Fitting a nanobody to the strands and loops of an archaeal SUI1 homolog

This site poses a problem of mixed chemistry. Its strands expose leucine, valine and tyrosine, which gain from being shielded from water. Beside them lie asparagines and charged side chains, which need polar partners once covered. A binder has to serve both kinds of surface in one pose.

The target is the protein translation factor SUI1 homolog from Archaea, and the binder is a nanobody. None of these binders has been made or assayed, so every structure and binding effect is a prediction.

Target sequence: MKDDDICPTCSFPKELCICDSLSADEQQILIYNSRRKWGRVVTVISFVGNFEVNLKNILTKAKKKCASGGTVRNNEVELQGDHRFKMKKFLIDLGFPEENILIQA

Starting nanobody: EVQLVESGGGQVETGGSLRLSCQASGSTSSIKIMAWFRQRPGKEREFVATIIVESGASTYGSSVKGRFTISRDNAKSTVYLQMNSLKPEDTAVYYCYAQGDGGYSWGQGTQVTVSS

Folding the sequences together gives this model.
């Protein structure tokens, strides 16, 4: 375990650091449900605005947190099921500003 | 790829109204989210309003909630921003934003100036 390989601010490995994404005032993060067949829902996390985010790394951690399947698609992270509130807390814990994270029905 | 062109900006007195339009072209069937951002003098670009194409649900920045309304014409891939009760602090360049399958795009911006 090498602490010098981990960014102290965002807790990602330094080569995958997301700190530039954490501080952009131009970004908005939307967490909403999208409806699928048979009444199933997915949770969509959409990063709205110009920023670079390592979505695969976020997806990996989100799938573990929610014990669910998911995918990265077009600047969005999708998780099976309704995990909107858990994902808001998850993103806050990663260092995204709470005021930039909005839950939609 | 999606191209966005804003229009409807201009000068208006405090308390007035303006309606901004944003016409999307190109791969418009891929659009999932449309939004408005603005950049006030000396400030970073900030969120104004968002509409989710699938549901029509909209979200607003706290400084514009109750005064601005985002809407979309499904047939034309056009999003609008109705701005009412304008204040001098609403003076900014307003940018259209679209996101969907294949990425995201920004418009070039349209200037809104609210005089006291």
């Amino acid at each position: 375990m090498k602490d010098d390989d981990i960014c102290p601010t965002c807790s990602f490995p330094k080569e995958l650091c997301i700190c530039d994404s954490l501080s952009a005032d131009e970004q908005q993060i939307l967490i909403y449900n999208s409806r699928r067949k048979w009444g199933r829902v997915v949770t969509v996390i959409s990063f709205v605005g110009n920023f670079e985010v390592n979505l695969k790394n976020i997806l990996t951690k989100a799938k573990k947190k929610c014990a669910s399947g998911g995918t990265v698609r077009n600047n969005e992270v999708e998780l099976q099921g309704d995990h909107r509130f858990k994902m808001k807390k998850f993103l806050i814990d990663l260092g995204f500003p709470e005021e930039n994270i909005l839950i939609q029905a | 790829e999606v191209q966005l062109v804003e229009s409807g900006g201009g000068q208006v007195e405090t308390g007035g109204s303006l309606r901004l339009s944003c016409q999307a072209s190109g791969s418009t069937s891929s659009i999932k989210i449309m939004a408005w951002f603005r950049q006030r003098p000396g400030k970073e670009r900030e969120f104004v309003a968002t509409i989710i194409v699938e549901s029509g649900a909209s979200t607003y920045g706290s400084s514009v909630k109750g005064r601005f309304t985002i809407s979309r014409d499904n047939a034309k891939s056009t999003v609008y921003l109705q701005m009412n009760s304008l204040k001098p602090e609403d003076t900014a360049v307003y940018y259209c934003y679209a996101q969907g399958d294949g990425g995201y795009s920004w418009g070039q911006g349209t200037q809104v100036t609210v005089s006291s």

Residues are numbered sequentially along each chain, with no antibody numbering scheme. Swaps are always in the binder, and each variant is compared with its parent, the best design up to that point.

What Q99N in CDR3 produces is much weaker predicted binding. The parent's glutamine hydrogen-bonds to target S46, whereas the variant finds no reliable pose. Asparagine is one carbon shorter, so it may lose that bond without finding a substitute in this loop.

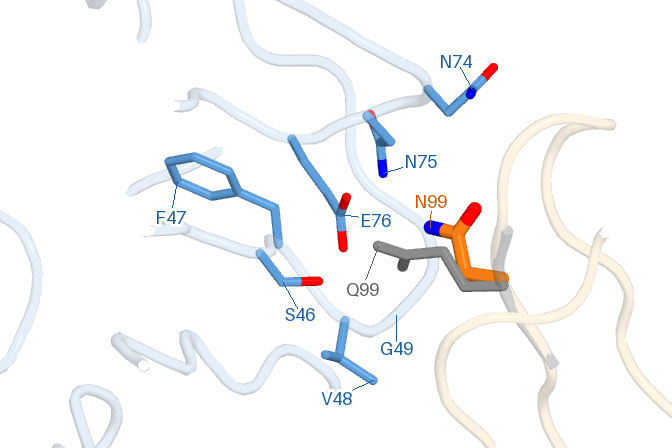
Q99N laid onto the parent's pose near target S46, N75 and E76, with the old side chain gray, the new one orange and target residues blue. In every panel, a dashed line is a polar contact in that particular model; the description keeps to bonds found in a majority of the models.

The variant combining S58N in CDR2 with Y97R, G100S and D101N in CDR3 is, as modelled, a far weaker binder. It has no dependable pose. In the parent, Y97 rests against target V48 and G49 and D101 forms a salt bridge with target R73, while S58 and G100 only graze the target. Putting a charge against valine could be costly, but the swaps cannot be separated.

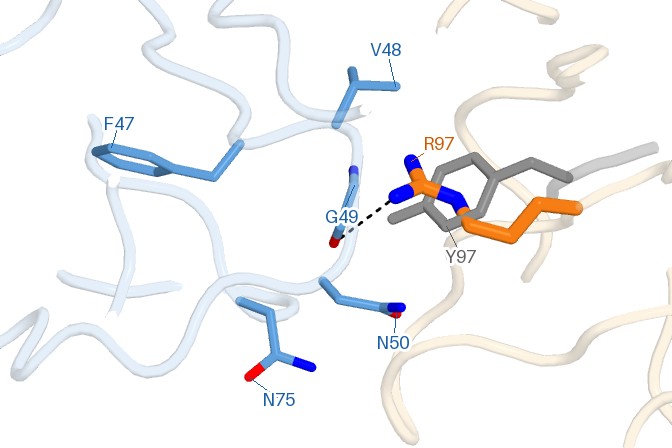
Y97R beside target V48, G49 and N75.

The T59N swap in CDR2 boosts predicted affinity. Both side chains lie against target L102, so the contacts do not explain the gain. This variant becomes the parent.

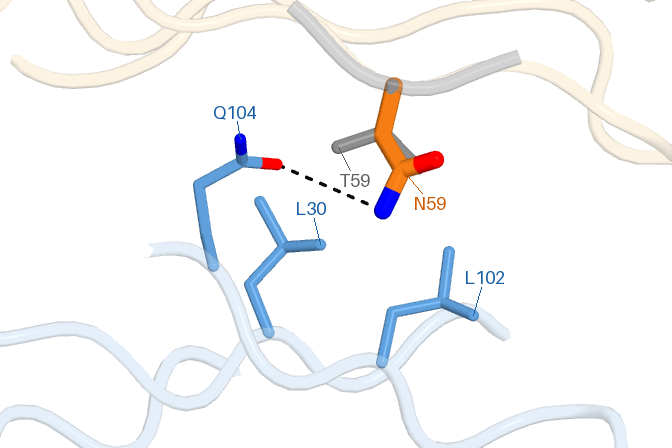
T59N beside target L30, L102 and Q104.

With A57G in CDR2 and G100S, D101R and Y104I in CDR3, the binder is expected to bind about as tightly. Glycine loosens the contact with target Q104, while isoleucine settles against target N75 and binder N59 gains a hydrogen bond to target Q28. Positions 100 and 101 keep their backbone bonds to target N74, which may explain their tolerance here: such bonds need no particular side chain. The parent stays.

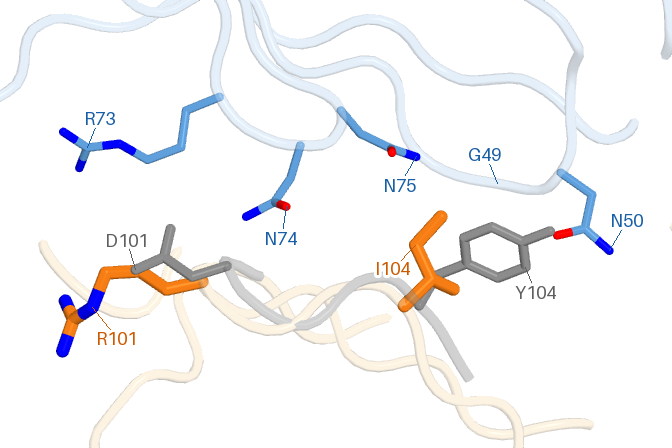
D101R and Y104I near target R73, N74 and N75.

In comparison to the parent, the binder carrying I52V in CDR2 and G102R in CDR3 shows a loss of predicted affinity. Valine still meets target Y32 and Q104 but no longer reaches L30. Arginine finds no lasting partner, and binder G100 loses its backbone bond to target N74. Either thinner packing or a disturbed loop could be responsible.

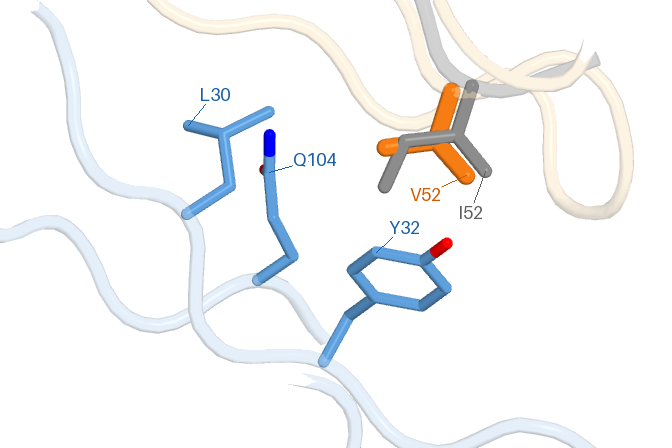
I52V beside target L30, Y32 and Q104.

Here's the takeaway for I33V in CDR1: predicted binding holds steady. Isoleucine presses on target V48, while the smaller valine only brushes it and its neighbors. Binder Q99 gains a hydrogen bond to target N75, perhaps in compensation. The swap is not kept.

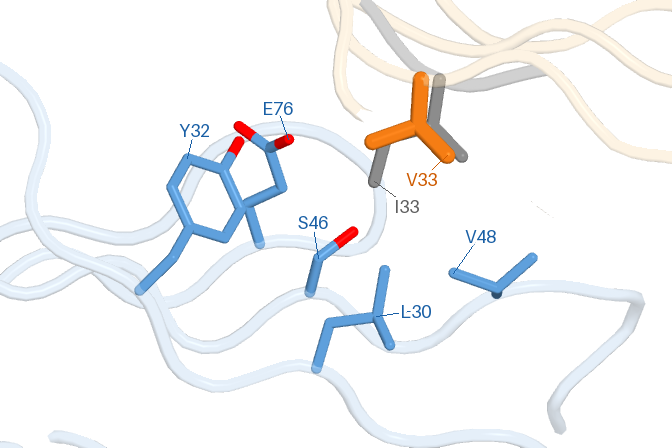
I33V among target L30, Y32, S46 and V48.

What K32S and I33V together produce in CDR1 is tighter predicted binding. Lysine makes a salt bridge with target E76 but also sits near the positive charge of target R73. Serine hydrogen-bonds to E76 without that repulsion, and V33 now nestles against target L30 and V48. Since I33V alone was neutral, K32S probably supplies the gain, perhaps with the valine's help. Both enter the parent.

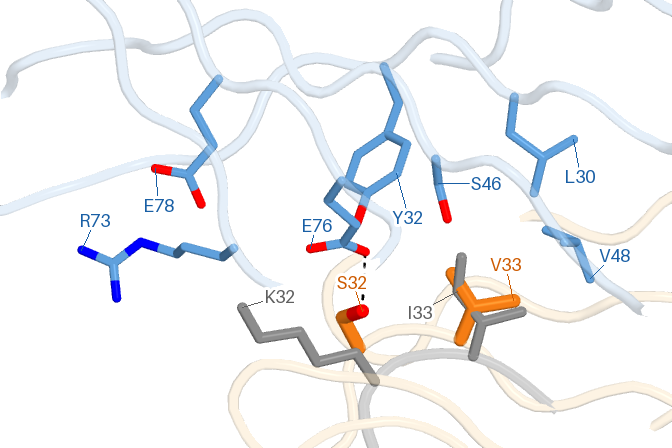
K32S and I33V near target L30, V48, R73 and E76.

The variant with S32Y in CDR1 and Q99M in CDR3, modelled with the target, appears a much weaker binder. Tyrosine lies across target R73 and E76, trading the hydrogen bond to E76 for one to R73. Methionine gives up the bond to target S46 and leans on N75 and E76, while binder V33 loses target V48. Despite new framework contacts, covering a glutamate with no polar partner is plausibly expensive.

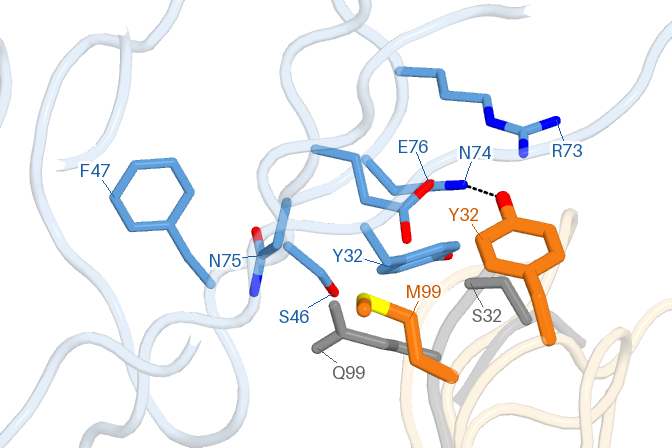
S32Y and Q99M near target S46, R73, N75 and E76.

Pairing S58R in CDR2 with G100N in CDR3 severely compromises predicted affinity. No convincing pose emerges. The parent's S58 only skims target Q104, and G100 bonds to target N74 through its backbone, so lost side-chain contacts do not explain the result.

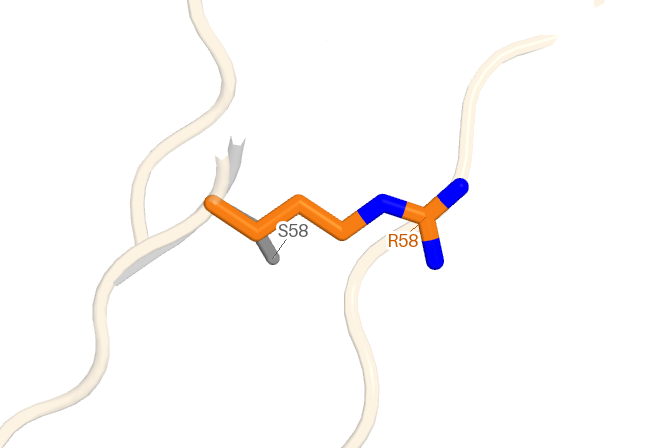
S58R laid onto the parent's pose, with no target residue close enough to be drawn.

With V33I in CDR1 and Y97G in CDR3, the binder is expected to bind far less tightly. The complex has no settled pose. Isoleucine has served at position 33 before, so suspicion falls on losing Y97, whose ring covers target V48 and G49 and which hydrogen-bonds to N75 and the G49 backbone. Glycine has no side chain for either job.

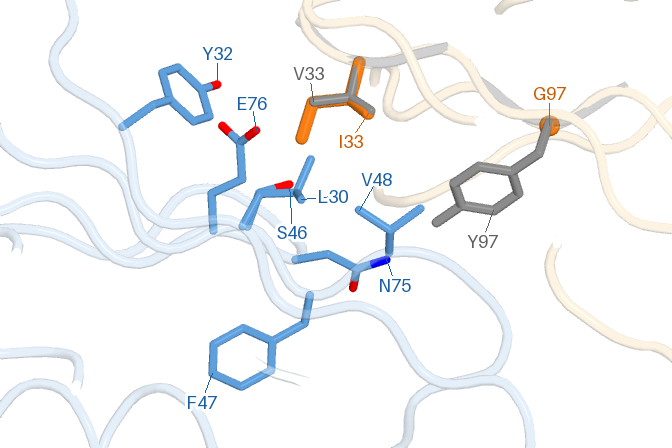
V33I and Y97G laid onto the parent's pose near target L30, V48 and N75.

Relative to the parent, the binder carrying E54Y in CDR2 and Q99Y in CDR3 shows a large loss of predicted affinity. Again the pose is unresolved. E54 normally hydrogen-bonds to target S34 and the R35 backbone, while Q99 bonds to target S46 and touches V48. Bulky rings may fit poorly in either polar niche.

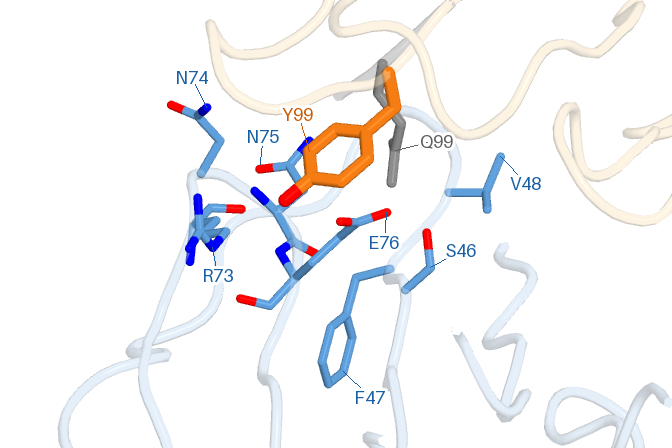
Q99Y laid onto the parent's pose near target S46, V48 and E76.

The takeaway for Q99N alone, on the present parent, is that predicted binding deteriorates sharply. The glutamine's contacts with target S46 and V48 give way to no credible pose, so the changes in CDR1 and CDR2 do not rescue this swap.

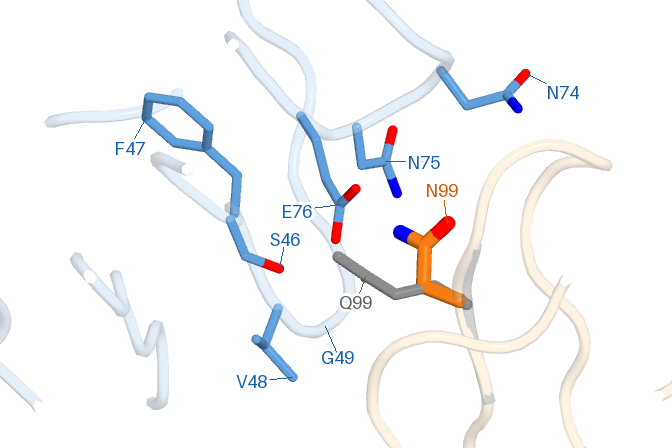
Q99N laid onto the parent's pose near target S46, V48 and N75.

What N59T in CDR2 produces together with Q99N, D101R and Y104V in CDR3 is essentially unaltered predicted binding. Threonine keeps the contact with target L102, and V104 remains marginal. R101 replaces a salt bridge to target R73 with a like charge, and binder V33 loses target V48. Yet N99 now finds a hydrogen bond to target N75, suggesting that its fit depends on the surrounding loop. The parent is retained.

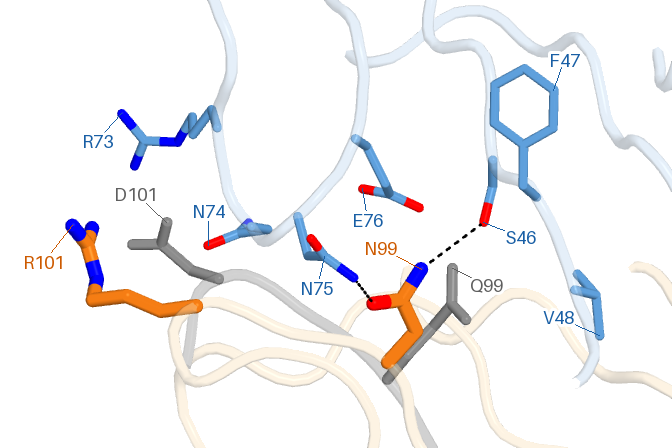
Q99N and D101R near target S46, R73 and N75.

The variant with Q99N, G100P, D101K and Y104N, all in CDR3, is modelled as a stronger binder. N99 leaves target S46 to hydrogen-bond with N75, E76 and, through a backbone bond, N74. P100 preserves its position's backbone bond to target N74 and may stiffen the loop. Where tyrosine hardly reached the target, N104 bonds to N74 and the G49 backbone. Binder T50 also gains contact with target V48, and binder W106 bonds to target N50. This network seems to outweigh the salt bridge to target R73 that K101 gives up. No single swap can take the credit, and all four pass into the parent.

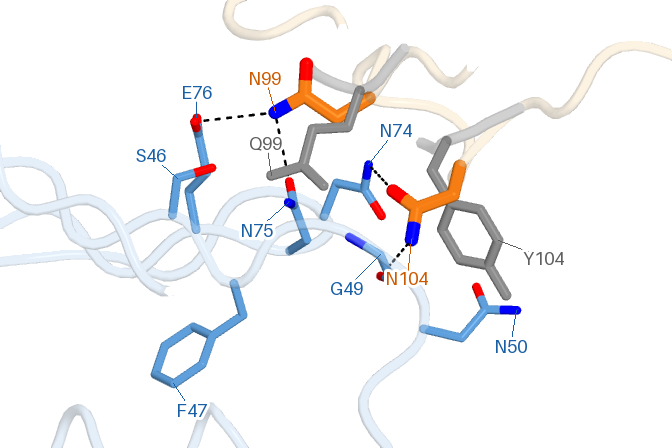
Q99N and Y104N near target G49, N74, N75 and E76.

Combining V33W in CDR1, T50F in CDR2, and Y97L and G103N in CDR3 badly compromises predicted affinity. No trustworthy pose remains. V33 and T50 both meet target L30 and V48, where two large rings would probably crowd each other. Leucine also lacks the hydroxyl of Y97, while G103 had only a glancing contact with target N74. The blame cannot be apportioned.

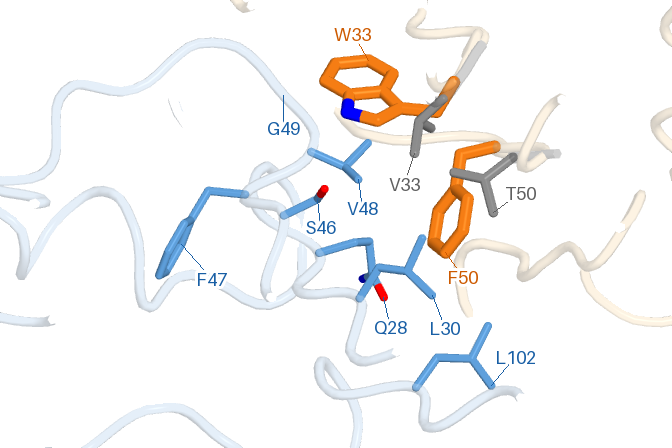
V33W and T50F near target L30, V48 and L102.

With S58N in CDR2, the binder is expected to bind about as tightly. Either side chain just brushes target Q104, so little is at stake, and the parent stands.

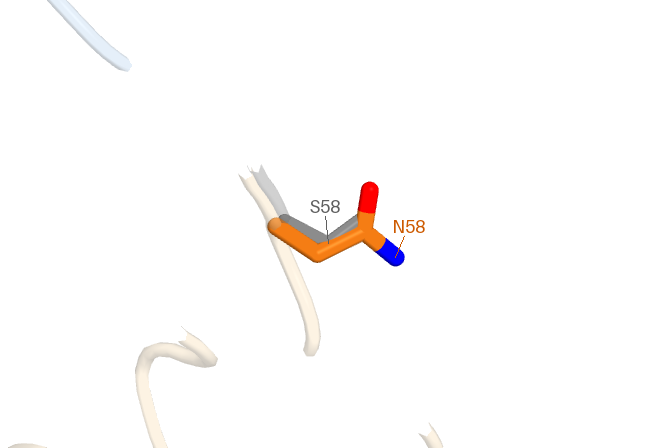
S58N, with no target residue close enough to be drawn.

Compared with the parent, the binder carrying N99F and K101L in CDR3 shows a steep loss of predicted affinity. Phenylalanine spreads over target S46, F47, V48, N75 and E76 but cannot replace the asparagine's side-chain hydrogen bonds, and leucine finds no stable contact. The pose shifts, separating binder T50 from target V48 and breaking the bonds from Y97 to target N75 and from P100 to target N74. Added nonpolar contact appears a poor trade for that network.

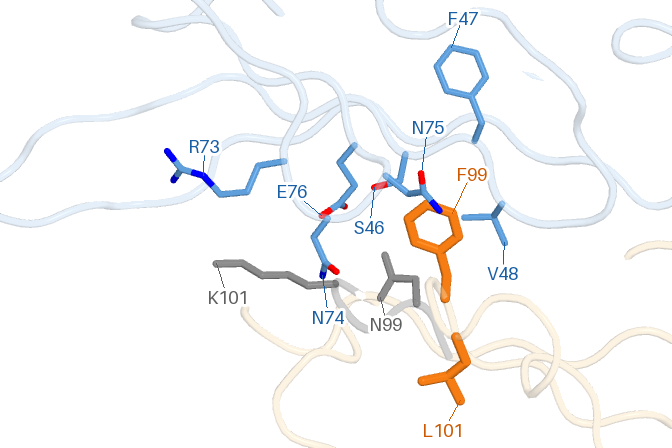
N99F and K101L near target V48, N74, N75 and E76.

The best design overall carries K32S, I33V, T59N, Q99N, G100P, D101K and Y104N. It is predicted to bind far better than the starting nanobody, with a confidently modelled interface.

Final nanobody: EVQLVESGGGQVETGGSLRLSCQASGSTSSISVMAWFRQRPGKEREFVATIIVESGASNYGSSVKGRFTISRDNAKSTVYLQMNSLKPEDTAVYYCYANPKGGNSWGQGTQVTVSS

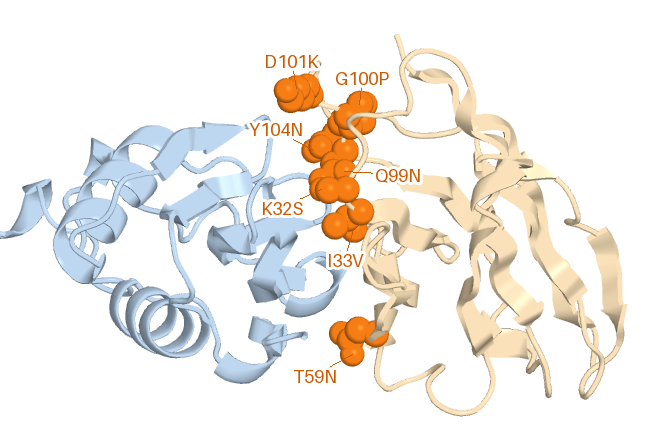
The whole final complex, with the target pale blue, the binder pale orange and side chains that differ from the start as orange spheres.

Over target L30, Y32 and V48, the predictions favor modest side chains at binder positions 33, 50 and 52: valine, threonine and isoleucine. They favor keeping Y97, which joins framework F37 over target V48 and G49 while also making hydrogen bonds. At the edges, they favor a small neutral donor at 32 for target E76, glutamate at 54 for target S34, and asparagine at 59 by target Q28 and L102.

Around target N74, N75 and E76, the predictions favor polar CDR3 contacts, with N99 and N104 introduced alongside P100 and K101. The salt bridge to target R73 appears dispensable. Avoid shortening Q99 on its own, and be wary of replacing Y97 or putting bulky hydrophobic or aromatic side chains at 32, 33, 50, 54 or 99, since every variant that did so is predicted to bind much worse, though always with other swaps present.